# Mutations at the interface of a minibinder and phosphoglycolate phosphatase

The binder covered a patch of helices and loops on phosphoglycolate phosphatase from Bacillota, where exposed tyrosines and aliphatic side chains lay among charged and amide groups. Every structure and effect described here was computed rather than measured.

Target sequence: MKYSHILFDLDGTLIDSKETICRSFEYALNKMQVPNSKITDVNALIGPPMLTTLQEVFGFTLDEAQKGYQYYLEEYVDNGQMFHAKLYDGVQETVHKLSQLGCFLAVATTKNEINARKIVKKQDLDIETQHVYGTYNDGTRSDKKRIITDLLDDYNITNRSEVLMVGDRHFDIIGAHEVGIDSVGVLYGCGSAKELQDAGPTYLISSINELLTII

Starting 90-residue binder: MKKEEIVEKLFELVIEFLKKRGIEPSEEFYESLDEIGKRVLEGKSLPIELWNEAMDYAIEKLGGHRDLEAANLLMAKTKEEFRKVAKSFS

A model of the two together, with the target as the first chain:
């Protein structure tokens, strides 16, 4: 077994978050009196930090973005929208099999870490909630490189040749390589095949169960 | 710094985090923290497990998105202090 430590992105890799994130943005836009027609590419909403998305995609000033973000969280967190996302096909079974093989399983996500831990716990995956790493709202861990580095350091994971990052977007691939670990791009998530191919992943897969042949 | 003093400092940091979030730790939590600390001193557990115990406790006590966001921001600062102290353990 070449890879003993598997790090997963969450949205677009383990859970299909398109509908739940889109509904939470729709709620926020309604509160800000902005037409939902401004949501033209749901996949672009998934992955980047929320304040970045609100400013860059919707043209909000920072103050407007902060207010919109609070409305987003009312729907996403308080109204429980984040718990409605479903696992992608084969994820439960693949994660379970990797766990049975003795892999260290973790999540490295740009989602708020506390929310990510709650979601993973609700999904009942064979991933310890303590192995779920995400962002802080102060911007100190806003990129994948920093998130992965902190996780590896905290768990004394020093043999990076045994670590694999699995993600659906280019920043998963780039962040993994910046840390010196191998990467898997999954084609079933939010990133296009071209986006992933351009990022140069170590492996490309169409179904999550293909990880069982890569490890 | 002696390893026992390092673990005591780590205890202080996680308790400070909880109390700053308005969470008064239960006696059961203190017992859990002590058990983890003993395993860390024996090399059977990693220092980060002390932080994780406090985080799990906090997540179960916190509600509402504003409360969770405030906890997350405080976590960024206090976890970095925790990480610095924990690195001196090895």
């Amino acid at each position: 077994m070449k890879y003993s430590h598997i790090l997963f992105d969450l949205d677009g890799t383990l859970i299909d978050s398109k509908e739940t994130i889109c509904r939470s943005f729709e709620y926020a836009l309604n509160k800000m009196q902005v037409p939902n027609s401004k949501i033209t590419d749901v996949n672009a909403l998934i992955g980047p930090p929320m304040l970045t998305t609100l400013q860059e995609v919707f043209g909000f000033t920072l103050d407007e973005a902060q207010k919109g973000y609070q409305y987003y969280l009312e729907e996403y967190v308080d109204n429980g929208q984040m718990f409605h996302a479903k696992l992608y096909d084969g994820v439960q079974e693949t994660v379970h099999k990797l766990s049975q093989l003795g892999c260290f399983l973790a999540v490295a996500t740009t989602k708020n870490e506390i929310n990510a831990r709650k979601i993973v716990k609700k999904q009942d995956l064979d991933i310890e909630t303590q192995h779920v790493y995400g962002t802080y709202n102060d911007g100190t861990r806003s990129d994948k490189k920093r998130i992965i580095t902190d996780l590896l350091d905290d768990y004394n994971i020093t043999n990076r040749s045994e670590v694999l990052m699995v993600g659906d977007r280019h920043f998963d691939i780039i962040g993994a390589h910046e840390v010196g670990i191998d990467s898997v791009g999954v084609l079933y998530g939010c990133g296009s095949a071209k986006e992933l191919q351009d990022a140069g992943p170590t492996y490309l897969i169409s179904s999550i169960n293909e990880l069982l042949t890569i490890i | 710094m002696k390893k026992e003093e390092i673990v005591e400092k780590l205890f202080e940091l996680v308790i400070e985090f909880l109390k700053k979030r308005g969470i008064e730790p239960s006696e059961e939590f203190y017992e859990s923290l002590d058990e983890i600390g003993k395993r860390v001193l024996e090399g059977k557990s990693l220092p980060i497990e002390l932080w994780n115990e406090a985080m799990d406790y906090a997540i179960e006590k916190l509600g509402g998105h504003r409360d969770l966001e405030a906890a997350n921001l405080l976590m960024a600062k206090t976890k970095e202090e925790f990480r610095k102290v924990a690195k001196s353990f090895s």

The binder engaged mainly through its third and fourth helices. Each trial mutated the working design, the best binder up to that point.

## Trial 1: Glu69Gln

Glu69, in the binder's fourth helix, hydrogen-bonded to target Gln70 and lay against Asn137. Glu69Gln strengthened predicted binding and was kept. The amide preserved the hydrogen bond, so the benefit may have come from removing negative charge near an acidic target helix.

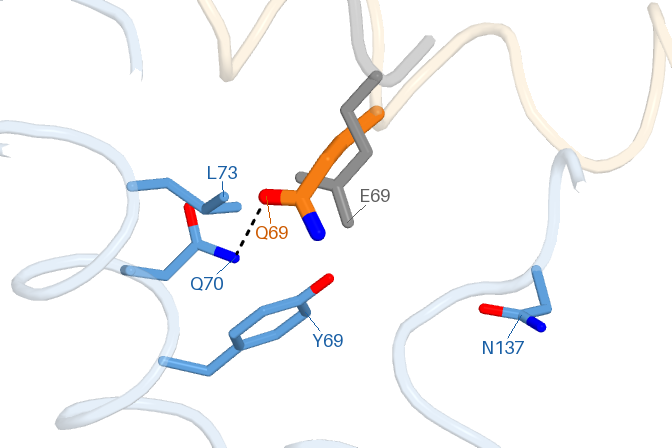
Glu69Gln, with the old side chain gray, the new one orange, and target residues including Gln70 and Asn137 blue. These views use one predicted model apiece and draw its polar contacts as dashes; a bond that most other predictions lack is treated as absent in the text.

## Trial 2: Ile48Trp, Glu53Ile, Met55His

In the third helix, Ile48 rested on target Asp154 and Tyr155, Glu53 grazed target Gln130, and Met55 met target Tyr136. The variant was predicted to bind far worse and could not be placed reliably. Tryptophan may have been too bulky, although its effect was not isolated.

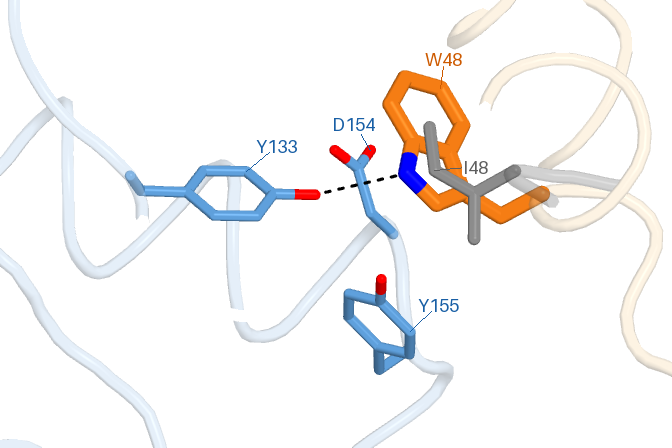
Ile48Trp beside target Tyr133, Asp154 and Tyr155.

## Trial 3: Asp56Thr, Lys79Arg

Asp56, in the third helix, hydrogen-bonded to target Gln130, while Lys79, in the fourth, formed a salt bridge with target Glu113 near Arg117. Predicted binding was much weaker. Thr56 had no stable partner, whereas Arg79 added bonds to target Tyr133, Tyr136 and Asp154. These contacts did not explain so large a loss.

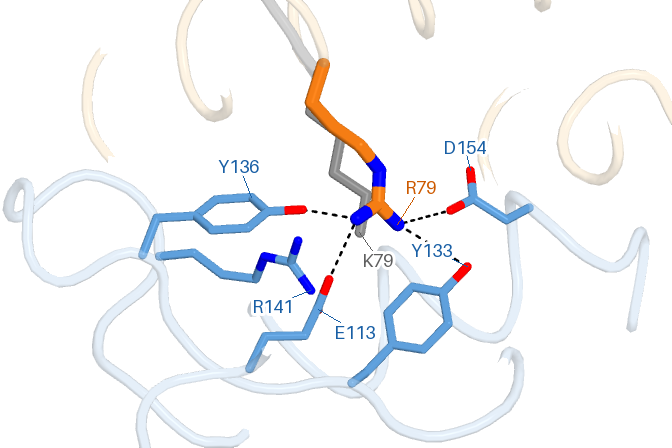
Lys79Arg among target Glu113, Tyr133, Tyr136 and Asp154.

## Trial 4: Asp56Thr, Leu68Ile, Ala76Gly

Asp56 bonded to target Gln130; in the fourth helix, Leu68 lay against target Ile114 and Ala76 brushed target Tyr136. The combination was a better predicted binder and became the working design. Ile68 still met target Ile114, binder Gln69 switched to target Asn112, and binder Asn72 gained a bond to the backbone of target Thr135. The helix may have settled closer to these loops, but no single mutation could be credited.

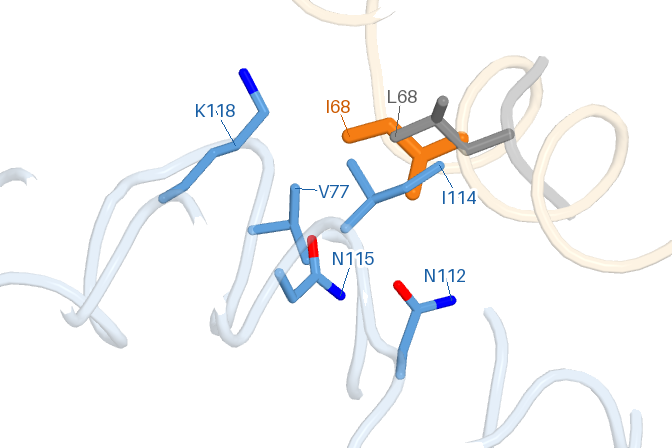
Leu68Ile near target Asn112, Ile114 and Lys118.

## Trial 5: Ile68Lys, Asn72Phe, Met75Tyr

All three original residues touched target Ile114, and binder Asn72 and Met75 also met target Tyr136. Predicted binding weakened sharply. Lys68 gained a salt bridge to target Asp78, but Phe72 lost the bond to the target backbone and binder His65 lost several contacts. Two added rings may have displaced the helix.

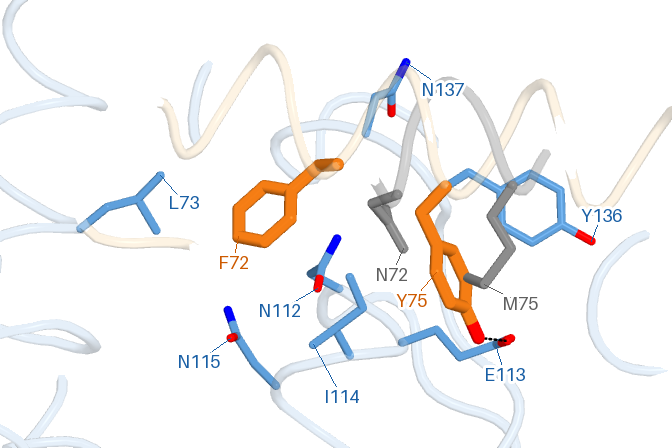
Asn72Phe and Met75Tyr around target Glu113, Ile114 and Tyr136.

## Trial 6: Asn72Asp, Lys79His, Lys87Leu

Asn72 bonded to the backbone of target Thr135, Lys79 now engaged target Tyr136 and Asp154, and Lys87 had no consistent partner. This was a far poorer predicted binder. Asp72 bonded to target Asn112 and Asn137 instead, and His79 lacked the salt bridge. Losing both a hydrogen-bond donor and a positive charge was a plausible cause.

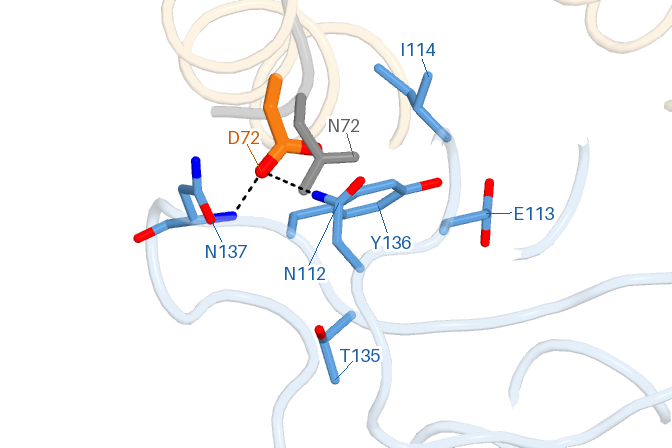
Asn72Asp with target Asn112, Thr135 and Asn137.

## Trial 7: His65Val, Met75Glu

His65, early in the fourth helix, bonded to target Gln70 and Asp78 and nestled against target Leu73, Glu74 and Val77. Met75 covered target Ile114 and Tyr136. The pair of mutations made predicted binding much weaker. Val65 reached only target Val77, and Glu75 sat near target Glu113, suggesting lost anchoring combined with charge repulsion.

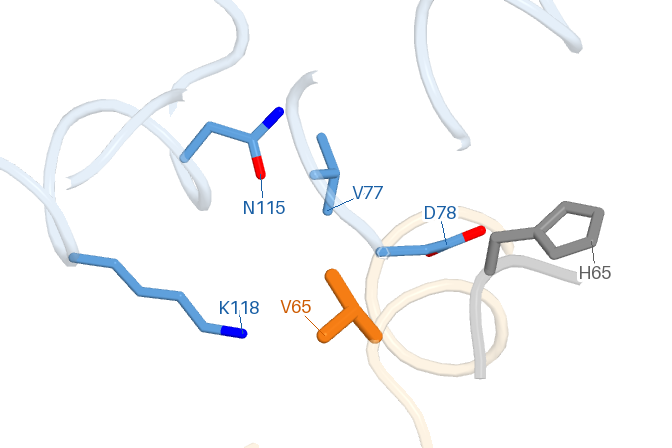
His65Val near target Val77 and Asp78, with the old binder laid onto the new pose.

## Trial 8: Gly64Tyr, Met75Asn, Lys79Glu

Gly64, in a loop, skimmed target Asp78; Met75 and Lys79 both contacted target Tyr136, and the lysine paired with target Asp154. The variant was predicted to bind much worse. No dependable pose emerged, though an acid facing the target's aspartate and a smaller hydrophobic surface could both have contributed.

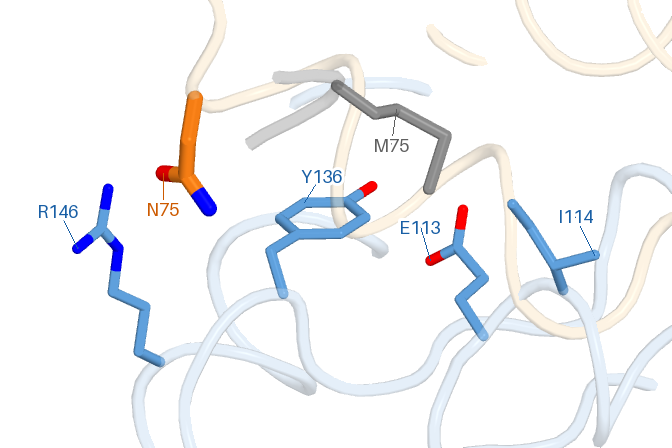
Met75Asn, laid onto the earlier design's pose, near target Ile114 and Tyr136.

## Trial 9: His65Arg, Arg66Glu, Gly76Ala

His65 spanned the target helix from Gln70 to Asp78, while binder Arg66 and Gly76 lightly touched target Gln70 and Tyr136, respectively. Predicted binding was far weaker. Arg65 formed a salt bridge with target Asp78 and Ala76 pressed on target Tyr136, but binder Gln69 and Asn72 lost their bonds to target Asn112 and Thr135. Larger side chains may have shifted the helix.

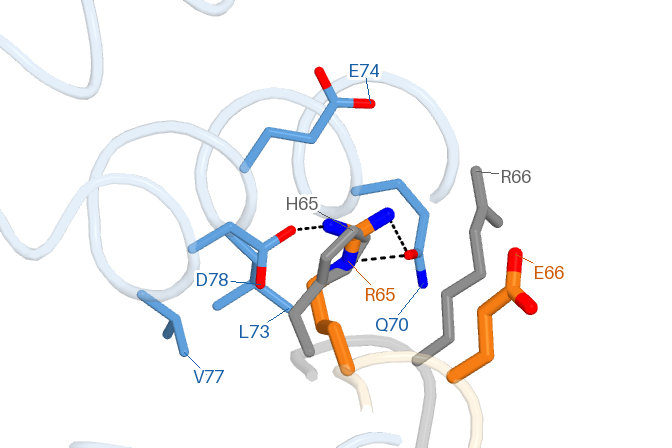
His65Arg and Arg66Glu beside target Gln70, Glu74 and Asp78.

## Trial 10: Ile68Asn, Met75Ile, Lys79Arg

Ile68 and Met75 shared target Ile114, while binder Met75 and Lys79 shared target Tyr136. A much poorer predicted binder resulted. Arg79 added polar contacts, but Ile75 no longer reached the tyrosine and Asn68 set an amide against the isoleucine. Poorer hydrophobic packing probably outweighed the gains.

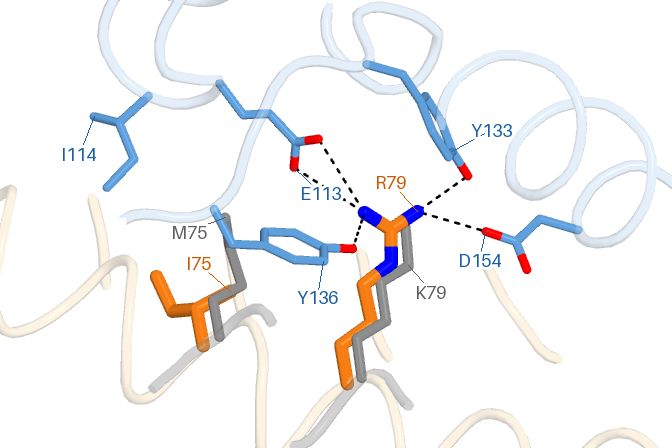
Lys79Arg and Met75Ile with target Ile114, Tyr136 and Asp154.

## Trial 11: Ile59Ala, Lys79Arg

Ile59, in the third helix, made only glancing contact with target Ile114, Arg117 and Lys118; binder Lys79 held target Tyr136 and Asp154. The variant was predicted to bind better, and both mutations were carried forward. Ala59 fitted against target Ile114 and Arg117, Arg79 bridged target Asp150 and Asp154, and binder Asn52 gained bonds to target Arg117 and Tyr133.

The small alanine may have let the helix approach more closely. Thr56 and Arg79 had fared poorly together in trial 3, so their value apparently depended on the surrounding residues.

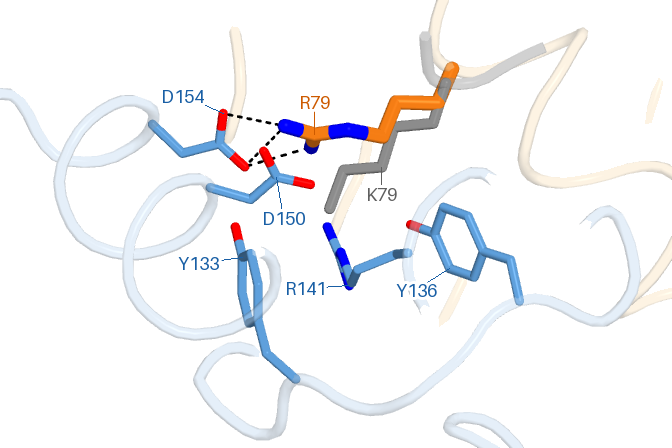
Lys79Arg near target Tyr136, Asp150 and Asp154.

## Trial 12: Ile48Gly, Thr56Tyr

Ile48 lay on target Asp154 and Tyr155, and binder Thr56 now bonded to target Arg117 while touching Thr129 and Gln130. Predicted binding became far weaker, leaving the binder's position uncertain. Glycine removed a packing side chain and could have destabilized the helix, while tyrosine may have crowded the interface.

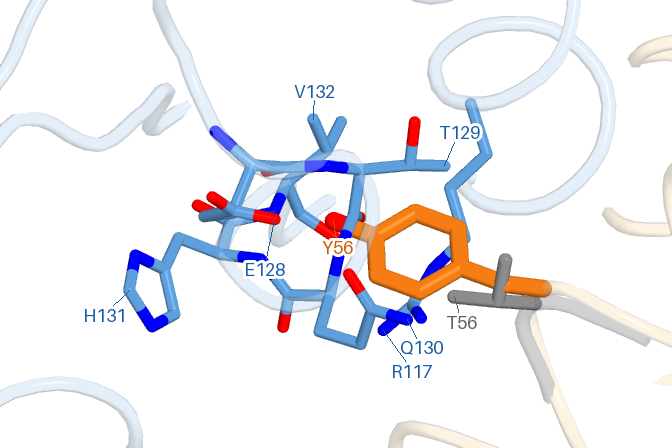
Thr56Tyr, laid onto the earlier design's pose, near target Arg117, Thr129 and Gln130.

## Trial 13: Asn52Tyr

Asn52, in the third helix, hydrogen-bonded to target Arg117, Tyr133 and Tyr155. This mutation alone produced a far poorer predicted binder. Of those bonds, Tyr52 kept only the one to target Tyr133, and binder Glu53 and Thr56 also lost hydrogen bonds. The compact amide seemed to support a network that a ring could not.

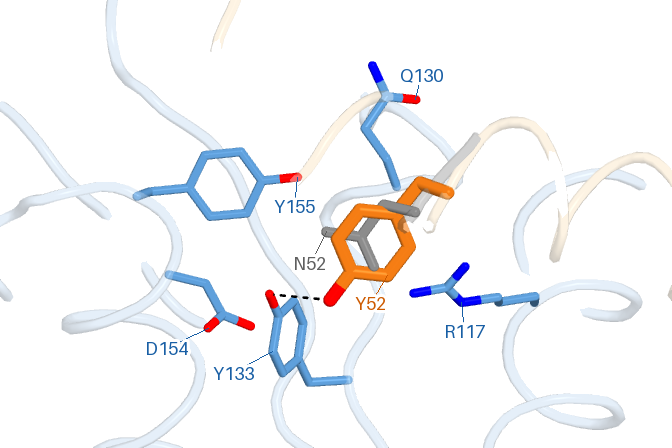
Asn52Tyr among target Arg117, Gln130, Tyr133 and Tyr155.

## Trial 14: Ile68Asp, Asn72Glu, Met75Thr

Ile68 and Met75 flanked target Ile114, and binder Asn72 bonded to target Asn112 and the backbones of Thr135 and Asn137. The design was predicted to bind much worse. Asp68 and Thr75 largely gave up the isoleucine, and Glu72 lost both backbone bonds. Charged or short polar groups probably suited this partly hydrophobic patch poorly.

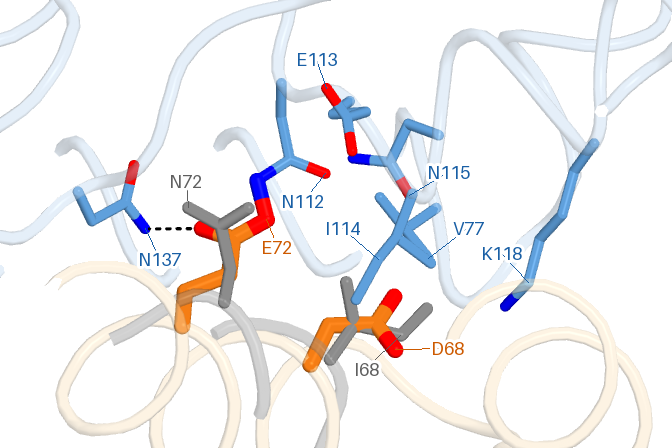
Asn72Glu and Ile68Asp near target Asn112, Ile114 and Asn137.

## Trial 15: Leu46Asp, Glu53Tyr, Met55Trp

Leu46, in a loop, leaned on target Tyr155, Glu53 bonded to target Gln130, and Met55 just reached target Arg117. Predicted binding weakened greatly, and no trustworthy arrangement was found. Lost leucine packing or added aromatic bulk might have been responsible.

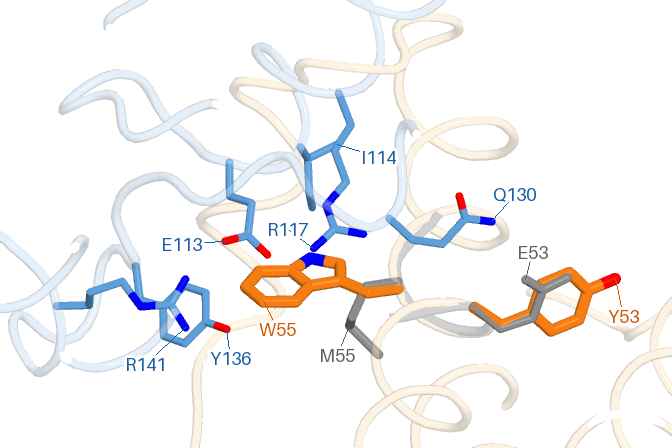
Met55Trp and Glu53Tyr, laid onto the earlier design's pose, near target Arg117 and Gln130.

## Trial 16: Asn72Ser

Asn72 linked target Asn112 with the loop from Thr135 to Asn137. With serine as the only change, predicted binding was far weaker and the pose was unresolved. Serine was probably too short to replace an amide that can donate and accept hydrogen bonds across this gap.

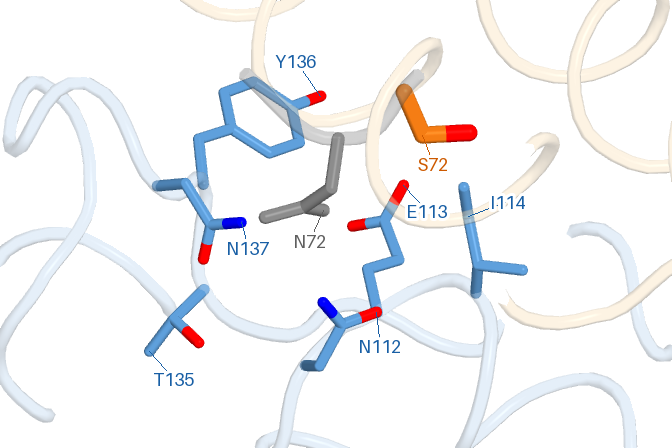
Asn72Ser, laid onto the earlier design's pose, near target Asn112, Thr135 and Asn137.

## Trial 17: Thr56Gln, Ala59Phe, Arg79Tyr

Thr56 and Ala59 both contacted target Arg117, and binder Arg79 paired with target Asp150 and Asp154. The variant was predicted to bind worse, though less drastically than the other rejected designs. Tyr79 retained packing and hydrogen-bonded to target Asp154, but the salt bridges vanished, as did the bonds from binder Asn52 to target Arg117 and Tyr133. Lost charge and a bulkier third helix may both have mattered.

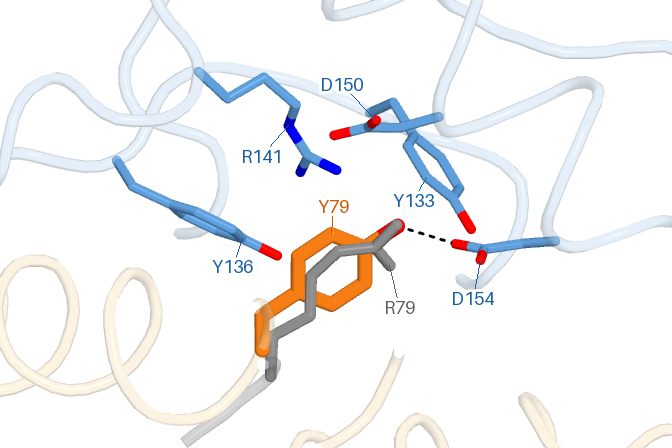
Arg79Tyr with target Tyr136, Asp150 and Asp154.

## The final design and what the target favors

The best design came from trial 11 and carried Asp56Thr, Ile59Ala, Leu68Ile, Glu69Gln, Ala76Gly and Lys79Arg. It was predicted to bind far better than the start, with a confidently modelled interface.

Final sequence: MKKEEIVEKLFELVIEFLKKRGIEPSEEFYESLDEIGKRVLEGKSLPIELWNEAMTYAAEKLGGHRDIQAANLLMGKTREEFRKVAKSFS

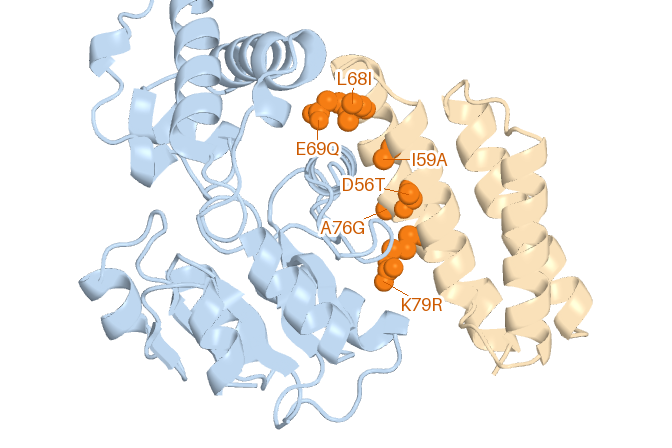
The final complex, with the target pale blue, the binder pale orange, and side chains that differ from the start as orange spheres.

The predictions most directly favored asparagine at binder positions 52 and 72, where each made several hydrogen bonds, and glutamine over glutamate at 69. Evidence from combined mutations also favored His65 against the target's acidic helix, hydrophobic residues at binder positions 46 and 48 over target Tyr155, and Ile68 and Met75 around target Ile114. Small residues at binder positions 56, 59 and 76 did well alongside a positive side chain at 79 facing target Asp150 and Asp154.

The predictions disfavored added aromatic bulk along the contact helices, polar replacements for hydrophobic contacts, and new salt bridges gained at the expense of the asparagines' hydrogen bonds.